The target was a eukaryotic peptidyl-prolyl cis-trans isomerase.

Target sequence: MFGPTATASHVLVKDRARAEALKAEIEADVAGGAPLRAKFARVAEQHSTCPSAKKGGELGAFKPGQMVKEFDAVVFSGEIGAVLGPVDTQFGSHLILVTDREEAKK

Starting nanobody (VHH), numbered sequentially rather than by an antibody scheme: EVQLQASGGGLVQAGGSLRLSCAASRSFSSFDYTGWYRQAPGKQRELVASIFSDGTTTYPDSVKGRFAISRDNAENTVYLQMNSLKPEDTAVYYCNTQRIPRPPFWGQGTQVTVSS

Predicted starting complex, target first:
Amino acid sequence: MFGPTATASHVLVKDRARAEALKAEIEADVAGGAPLRAKFARVAEQHSTCPSAKKGGELGAFKPGQMVKEFDAVVFSGEIGAVLGPVDTQFGSHLILVTDREEAKK
Amino acid sequence: EVQLQASGGGLVQAGGSLRLSCAASRSFSSFDYTGWYRQAPGKQRELVASIFSDGTTTYPDSVKGRFAISRDNAENTVYLQMNSLKPEDTAVYYCNTQRIPRPPFWGQGTQVTVSS
């Protein structure tokens, strides 16, 4: 009966060009062997303008519809363990990392 | 969930000042962002001031230098100080608060009327 849930983190920056640059940085470092979750969290701590930066960008778990539309769509359709985005909202551009997604159960 | 109550509106002469209050039913420390918005008849709602949990504030050019947002954590209230008011500032003013990127909670509006 219960619907799906997702656990995600994000990096929020003022403009899309900055978000693209940070995405490229994370992807390059991960390709070179850096742990994705640790690198993403470090980038959030250093660059994100959202208060979640202090927690490595962690947003916790949520269900469909509990985020603004643009963010929600990416989280529930995107690949787990990939840097998703940039996604634009009224606050800027987001990079998103889905760390877990539980599908709807029987 | 949080309930917000905006107050402090009224009639003021051009050049005057007014302070709006946005009181929350629970601590603003549970939220990342609080914003003041206004909507004049026939216009879209627009942001006029914002404050983030780290104290960072933003203002559009139309009110910069005249409006100031502040937060009183002990009173669980966010204020909008409006100075040098102009007739074009006439609108219904609203506050919201939000855990980014979750949707915002909105308060009821308070009318500000600036007479020439």

All structures and binding effects described here came from computational prediction, and none was measured.

## Step 1: R102G

When R102G was tested in the binder's CDR3, it came out level with the parent sequence in predicted binding. Arg102 had rested against target Met67, whereas glycine only grazed Gln66, Met67 and Val68. The arginine side chain apparently contributed little net benefit in this version of the loop. The starting design remained the parent.

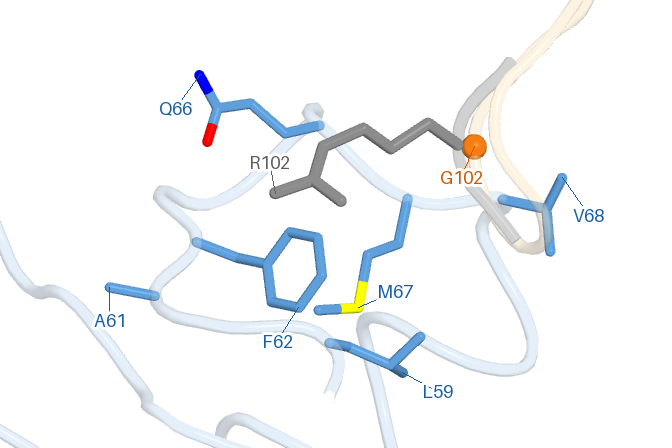
R102G beside target Gln66, Met67 and Val68, with the old side chain in gray, the new one in orange and target residues in blue. Throughout, dashed lines are the polar contacts of just the one model drawn; the text follows the consensus of the predictions, so the two can differ.

## Step 2: I100E

Given I100E, also in CDR3, predicted binding dropped. Ile100 had lain against target Cys50 and Phe91, but the glutamate variant could not be placed reliably on the target. A carboxylate is costly to remove from water and was probably a poor partner for these nonpolar side chains. Ile100 was retained.

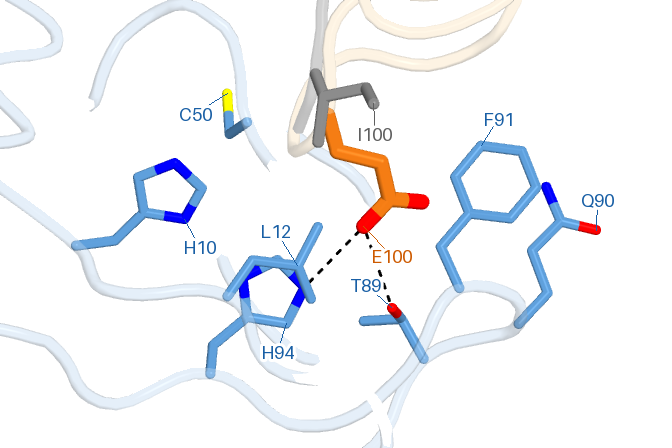
I100E near target Cys50, Phe91 and His94.

## Step 3: R102V

Introducing R102V raised the binder's predicted affinity. Valine gave up the arginine's packing against target Met67 and made only glancing contact with Phe62, Gln66 and Val68, while neighboring binder Pro101 gained contact with target Phe62. The benefit may therefore have come from how this version of the loop settled, more than from valine's own contacts. The variant became the parent sequence.

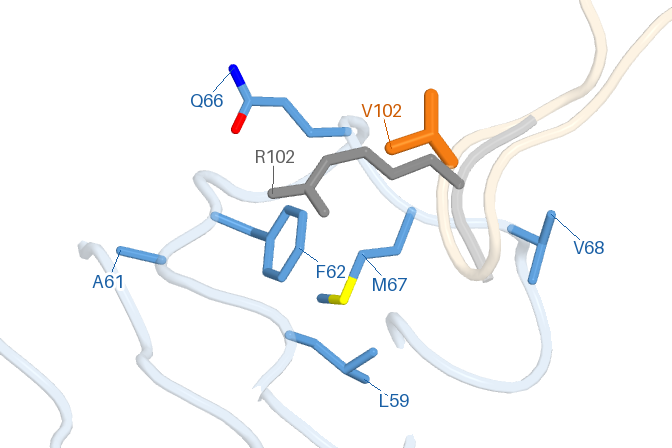
R102V among target Phe62, Gln66, Met67 and Val68.

## Step 4: Y33F and P103A

After Y33F in CDR1 and P103A in CDR3, modelled binding was better than that of the parent sequence. Phe33 leaned on target Phe91 as tyrosine had, so the hydroxyl was unnecessary for that contact. Pro103 had sat against target Met67 and Val68; alanine instead formed a backbone-to-backbone hydrogen bond with Gln66, plausibly using the amide hydrogen that proline lacks. Binder Pro101 lost its contact with target Phe62. This step alone could not divide the credit between the substitutions, and both were carried forward.

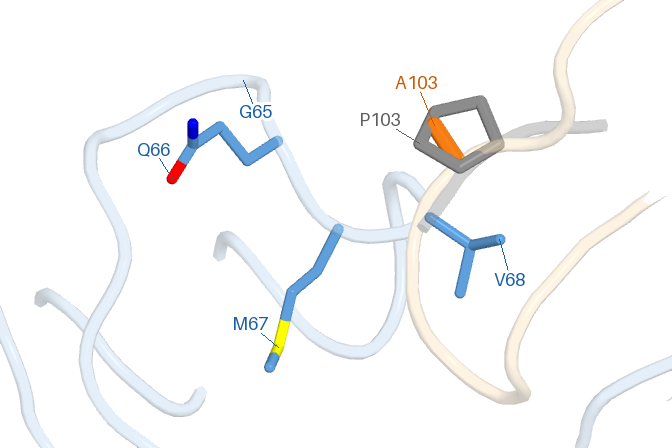
P103A alongside target Gly65, Gln66, Met67 and Val68.

## Step 5: R99G and I100L

The adjacent CDR3 substitutions R99G and I100L together worsened predicted binding greatly. In the parent, Arg99 had brushed target Leu59 and Ile100 had pressed against Phe91; the variant had no dependable bound arrangement. Glycine could have loosened the loop, and leucine, though as hydrophobic as isoleucine, branches farther from the backbone and might have fitted differently. Neither was kept.

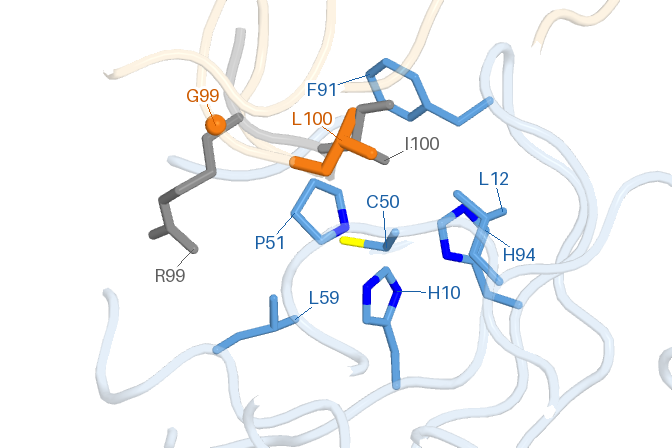
R99G and I100L near target Cys50, Leu59 and Phe91.

## Step 6: F33Q

When F33Q was tested, it fell far behind the parent sequence in predicted binding. The ring of binder Phe33 had lain against target Phe91, which glutamine scarcely reached. Since both tyrosine and phenylalanine made this contact, the position appeared to need a broad aromatic surface that a flexible, polar amide could not supply. Phe33 stayed.

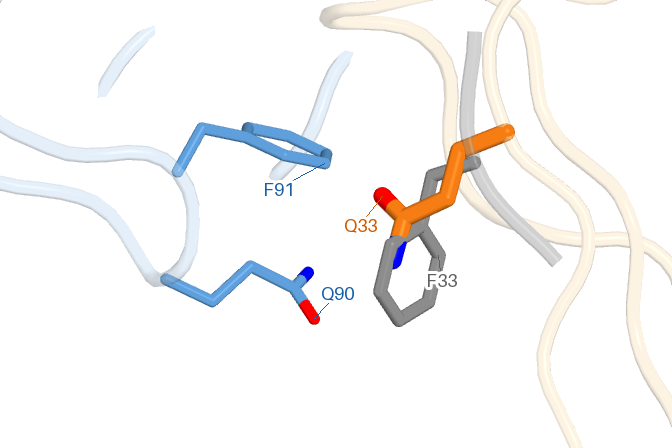
F33Q next to target Gln90 and Phe91.

## Step 7: A103V

With A103V, computed binding stayed about level. Valine preserved the binder's main-chain hydrogen bond to target Gln66 and added packing against Gln66, Met67 and Val68. The extra contact brought no evident advantage, suggesting that the hydrogen bond mattered more than additional nonpolar surface. The parent sequence kept Ala103.

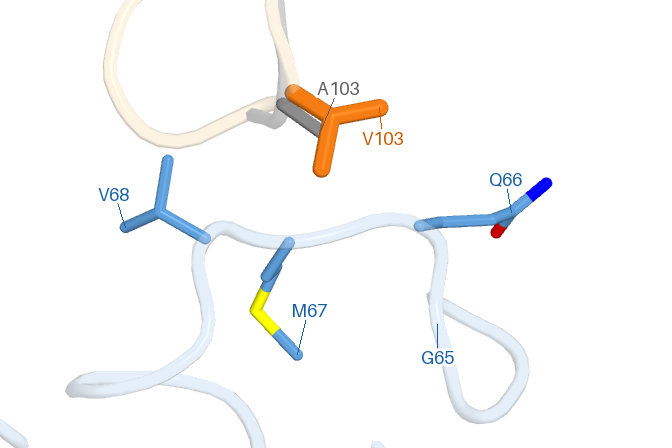
A103V beside target Gln66, Met67 and Val68.

## Step 8: R99G

Introducing R99G alone lowered predicted affinity. The arginine's faint contact with target Leu59 gave way to an equally faint one between glycine and Phe91. Binder Ile100 gained contacts with target Leu12 and Cys50, and Pro101 with His10, so the contacts did not explain the decline; greater loop flexibility was a possible cause. The loss was smaller than in step 5, implying that I100L had added to it there. Arg99 was retained.

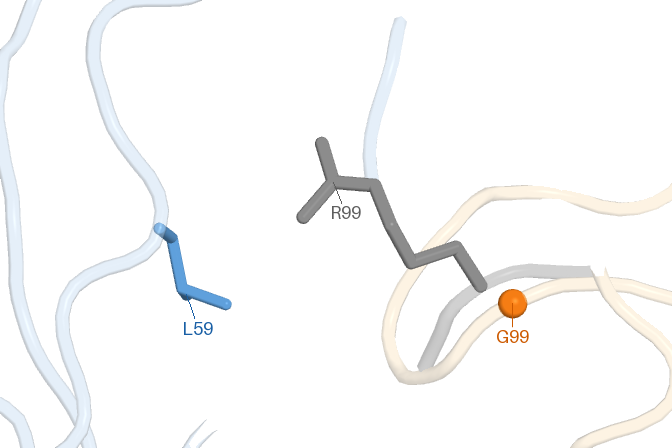
R99G near target Leu59.

## Step 9: D32A and A103I

After D32A in CDR1 and A103I in CDR3, predicted binding was far worse than that of the parent sequence. Asp32 had rested on the target's helical Pro51, and Ala103 had hydrogen-bonded to the Gln66 backbone. No convincing complex emerged for the variant. Shortening residue 32 may have removed a support, or isoleucine may have crowded a site that had accepted valine, but the effects could not be separated. Both substitutions were discarded.

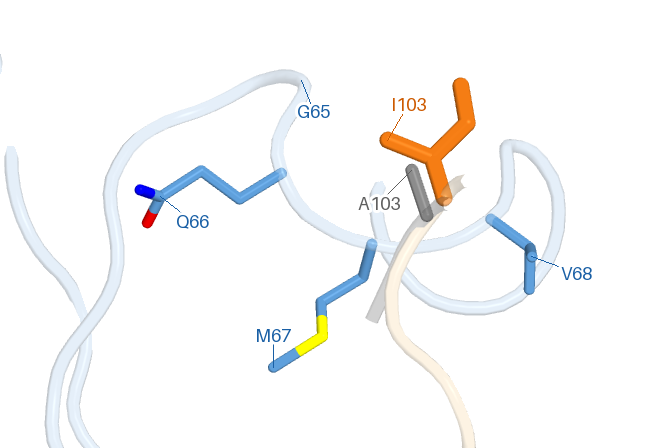
A103I alongside target Gly65, Gln66, Met67 and Val68.

## Step 10: A103G

The substitution A103G worsened modelled binding sharply and left the binder's placement uncertain. Glycine could in principle have made the same backbone hydrogen bond to target Gln66 as alanine and valine. Its greater conformational freedom probably made the required loop shape more costly to hold, suggesting that even a methyl side chain was useful here. Ala103 remained.

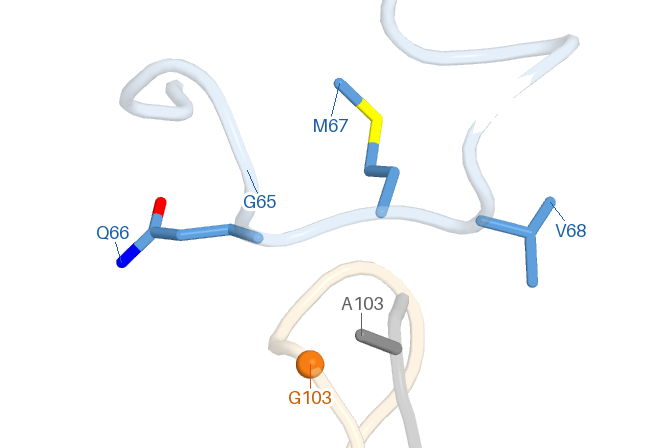
A103G near target Gln66, Met67 and Val68.

## Step 11: P104V

When P104V was tested in CDR3, it came out far behind the parent sequence in the predictions. Pro104 had only skimmed target Val68, and valine made no consistent contact with the target, although binder Ile100 gained one with Cys50. Such small changes hardly accounted for the loss. The proline ring, which restricts backbone rotation, more likely helped to shape the binding loop, and it was retained.

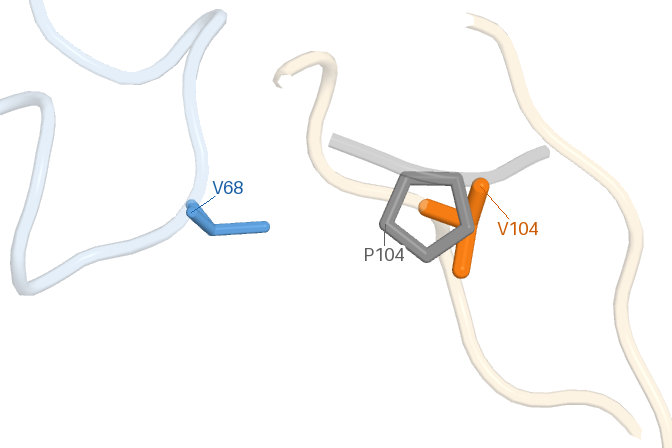
P104V near target Val68.

## Step 12: V102R

Given V102R, which restored the starting residue, predicted binding rose. Valine had been in loose contact with target Gln66, Met67 and Val68. Arginine lay against Met67 and hydrogen-bonded to the backbone of Leu59, while binder Pro101 gained contact with target His10. The Leu59 bond had been absent in the starting design, where valine was preferred. The substitutions from step 4 may thus have let the long arginine side chain reach a new partner. This variant became the parent sequence.

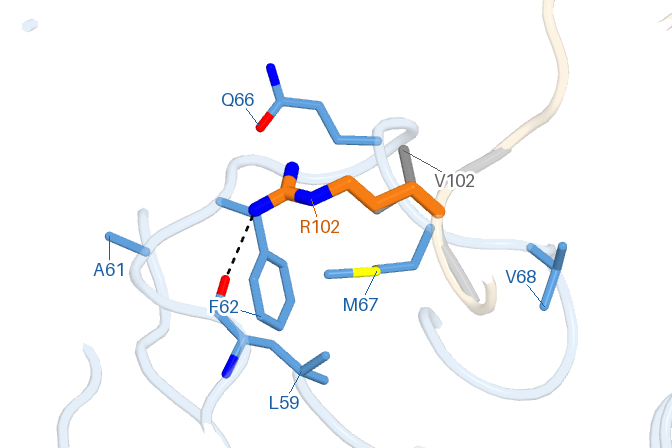
V102R among target Leu59, Gln66, Met67 and Val68.

## Step 13: P101H and A103N

Introducing P101H and A103N into CDR3 lowered predicted affinity substantially. Pro101 had nestled among target His10, Leu59, Met67 and Phe71, with a backbone hydrogen bond to Val68. Histidine kept that bond and the Leu59 and Phe71 contacts but lost His10 and Met67. Asn103 kept the Gln66 bond and added hydrogen bonds to the target backbone at Gly65 and Met67, though it lacked the packing against Met67 that alanine made in this parent.

Elsewhere, binder Ile100 gained contact with target Leu12 and Cys50, but Arg102 lost both its Leu59 bond and its Met67 contact. The new hydrogen bonds apparently could not offset a poorer fit around Met67. Neither substitution could be blamed individually, and neither was kept.

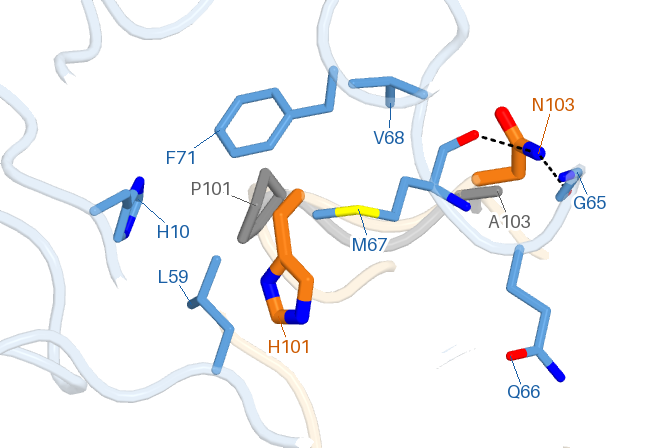
P101H and A103N with target His10, Leu59, Gly65, Gln66, Met67, Val68 and Phe71.

## Step 14: P101Q and R102Q

After P101Q and R102Q, computed binding was far worse than that of the parent sequence, and no reliable binding mode was found. The pair removed both the compact proline from its largely hydrophobic pocket and the arginine that bridged target Leu59 and Met67. A flexible, polar glutamine seemed ill suited to the pocket, although the two losses could not be weighed separately. The parent was unchanged.

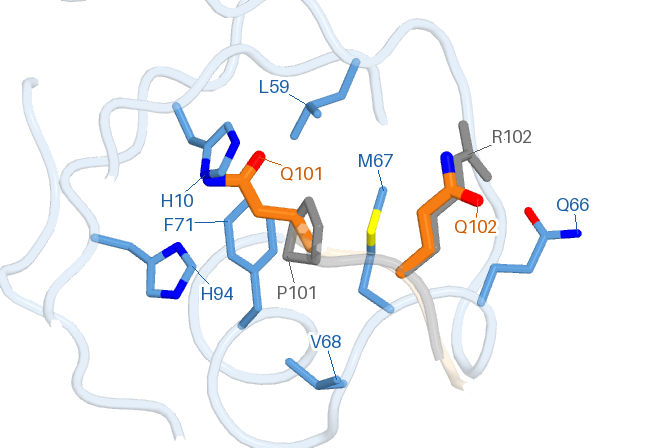
P101Q and R102Q, with the variant laid onto the earlier design's pose, near target His10, Leu59, Met67 and Phe71.

## Step 15: D32S and I100L

The combination of D32S and I100L worsened predicted binding severely. Binder Asp32 had contacted target Pro51 and Ile100 had contacted Phe91, but the variant's position on the target was unresolved. Each position had now been altered in another strongly unfavorable pair, which argued for caution with even conservative changes, although neither D32S nor I100L was tested alone. Both were rejected.

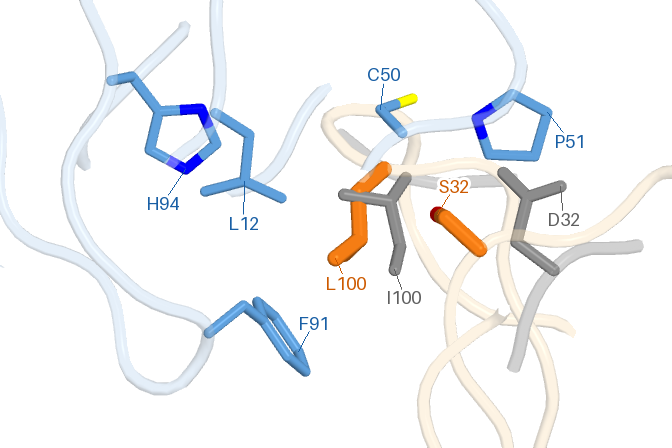
D32S and I100L near target Cys50, Pro51 and Phe91.

## Step 16: R102L

When R102L was tested, it came out behind the parent sequence in predicted binding. Leucine still lay against target Met67, but its hydrocarbon side chain could not replace the arginine's hydrogen bond to the Leu59 backbone. As in step 12, that polar contact appeared to be arginine's advantage in this version of the loop. Arg102 was kept.

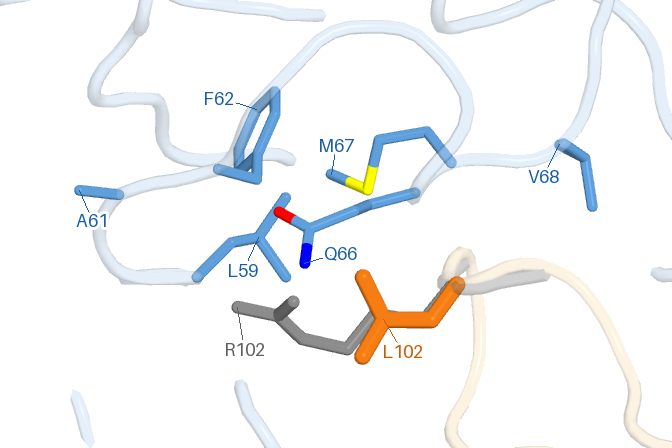
R102L beside target Leu59 and Met67.

## Step 17: A103P

With A103P, a return to the starting residue, predicted binding dropped steeply. Proline maintained contact with target Met67 but lost the backbone hydrogen bond to Gln66, having no amide hydrogen to donate. Binder Pro101 also lost contact with target His10. Because Phe33 was present on both sides of this comparison, the result isolated the value of Ala103 and suggested that P103A had contributed to the gain in step 4. Ala103 was retained.

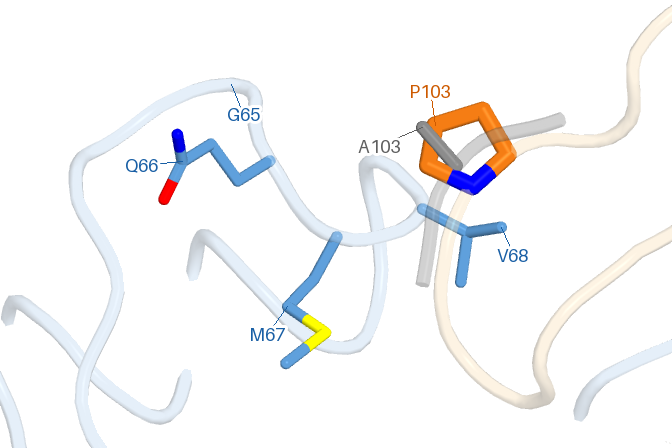
A103P alongside target Gly65, Gln66, Met67 and Val68.

## Final design and target preferences

The best design overall was the one obtained in step 12, which differed from the start only by Y33F and P103A. Its predicted binding was far better than that of the starting nanobody, and its interface was modelled with moderate confidence.

Final sequence: EVQLQASGGGLVQAGGSLRLSCAASRSFSSFDFTGWYRQAPGKQRELVASIFSDGTTTYPDSVKGRFAISRDNAENTVYLQMNSLKPEDTAVYYCNTQRIPRAPFWGQGTQVTVSS

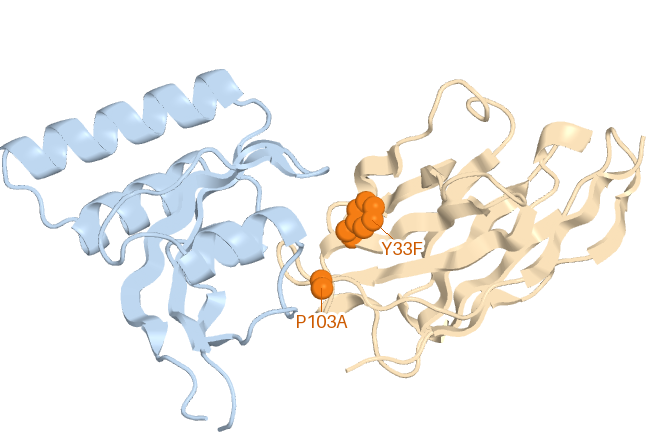
The whole final complex, with the target in pale blue, the binder in pale orange and the side chains that differ from the start as orange spheres.

The predictions favored a binder that surrounded target Phe91 with residues Phe33, Phe52, Gln98 and Ile100, while Asp32 met target Pro51. An aromatic ring suited position 33 and isoleucine suited position 100; glutamine at the former and glutamate at the latter were unfavorable. Binder Pro101 occupied the pocket formed by target His10, Leu59, Met67 and Phe71 and hydrogen-bonded to the Val68 backbone. Its polar replacements fared badly, though they were tested only in pairs, as were the replacements of Asp32.

Along the target's Gln66 to Val68 loop, the predictions favored a small residue at binder position 103 with both a side chain and a free backbone amide to bond with Gln66. Alanine or valine served, whereas glycine and proline did not. With Phe33 and Ala103 in place, arginine was preferred at 102, where it reached the backbone of target Leu59. Binder Arg99 and Pro104 were worth preserving despite minimal target contact, probably for loop shape. The changes to avoid were those likely to loosen CDR3, to put polar groups against the hydrophobic patches, or to sacrifice the backbone bond to Gln66.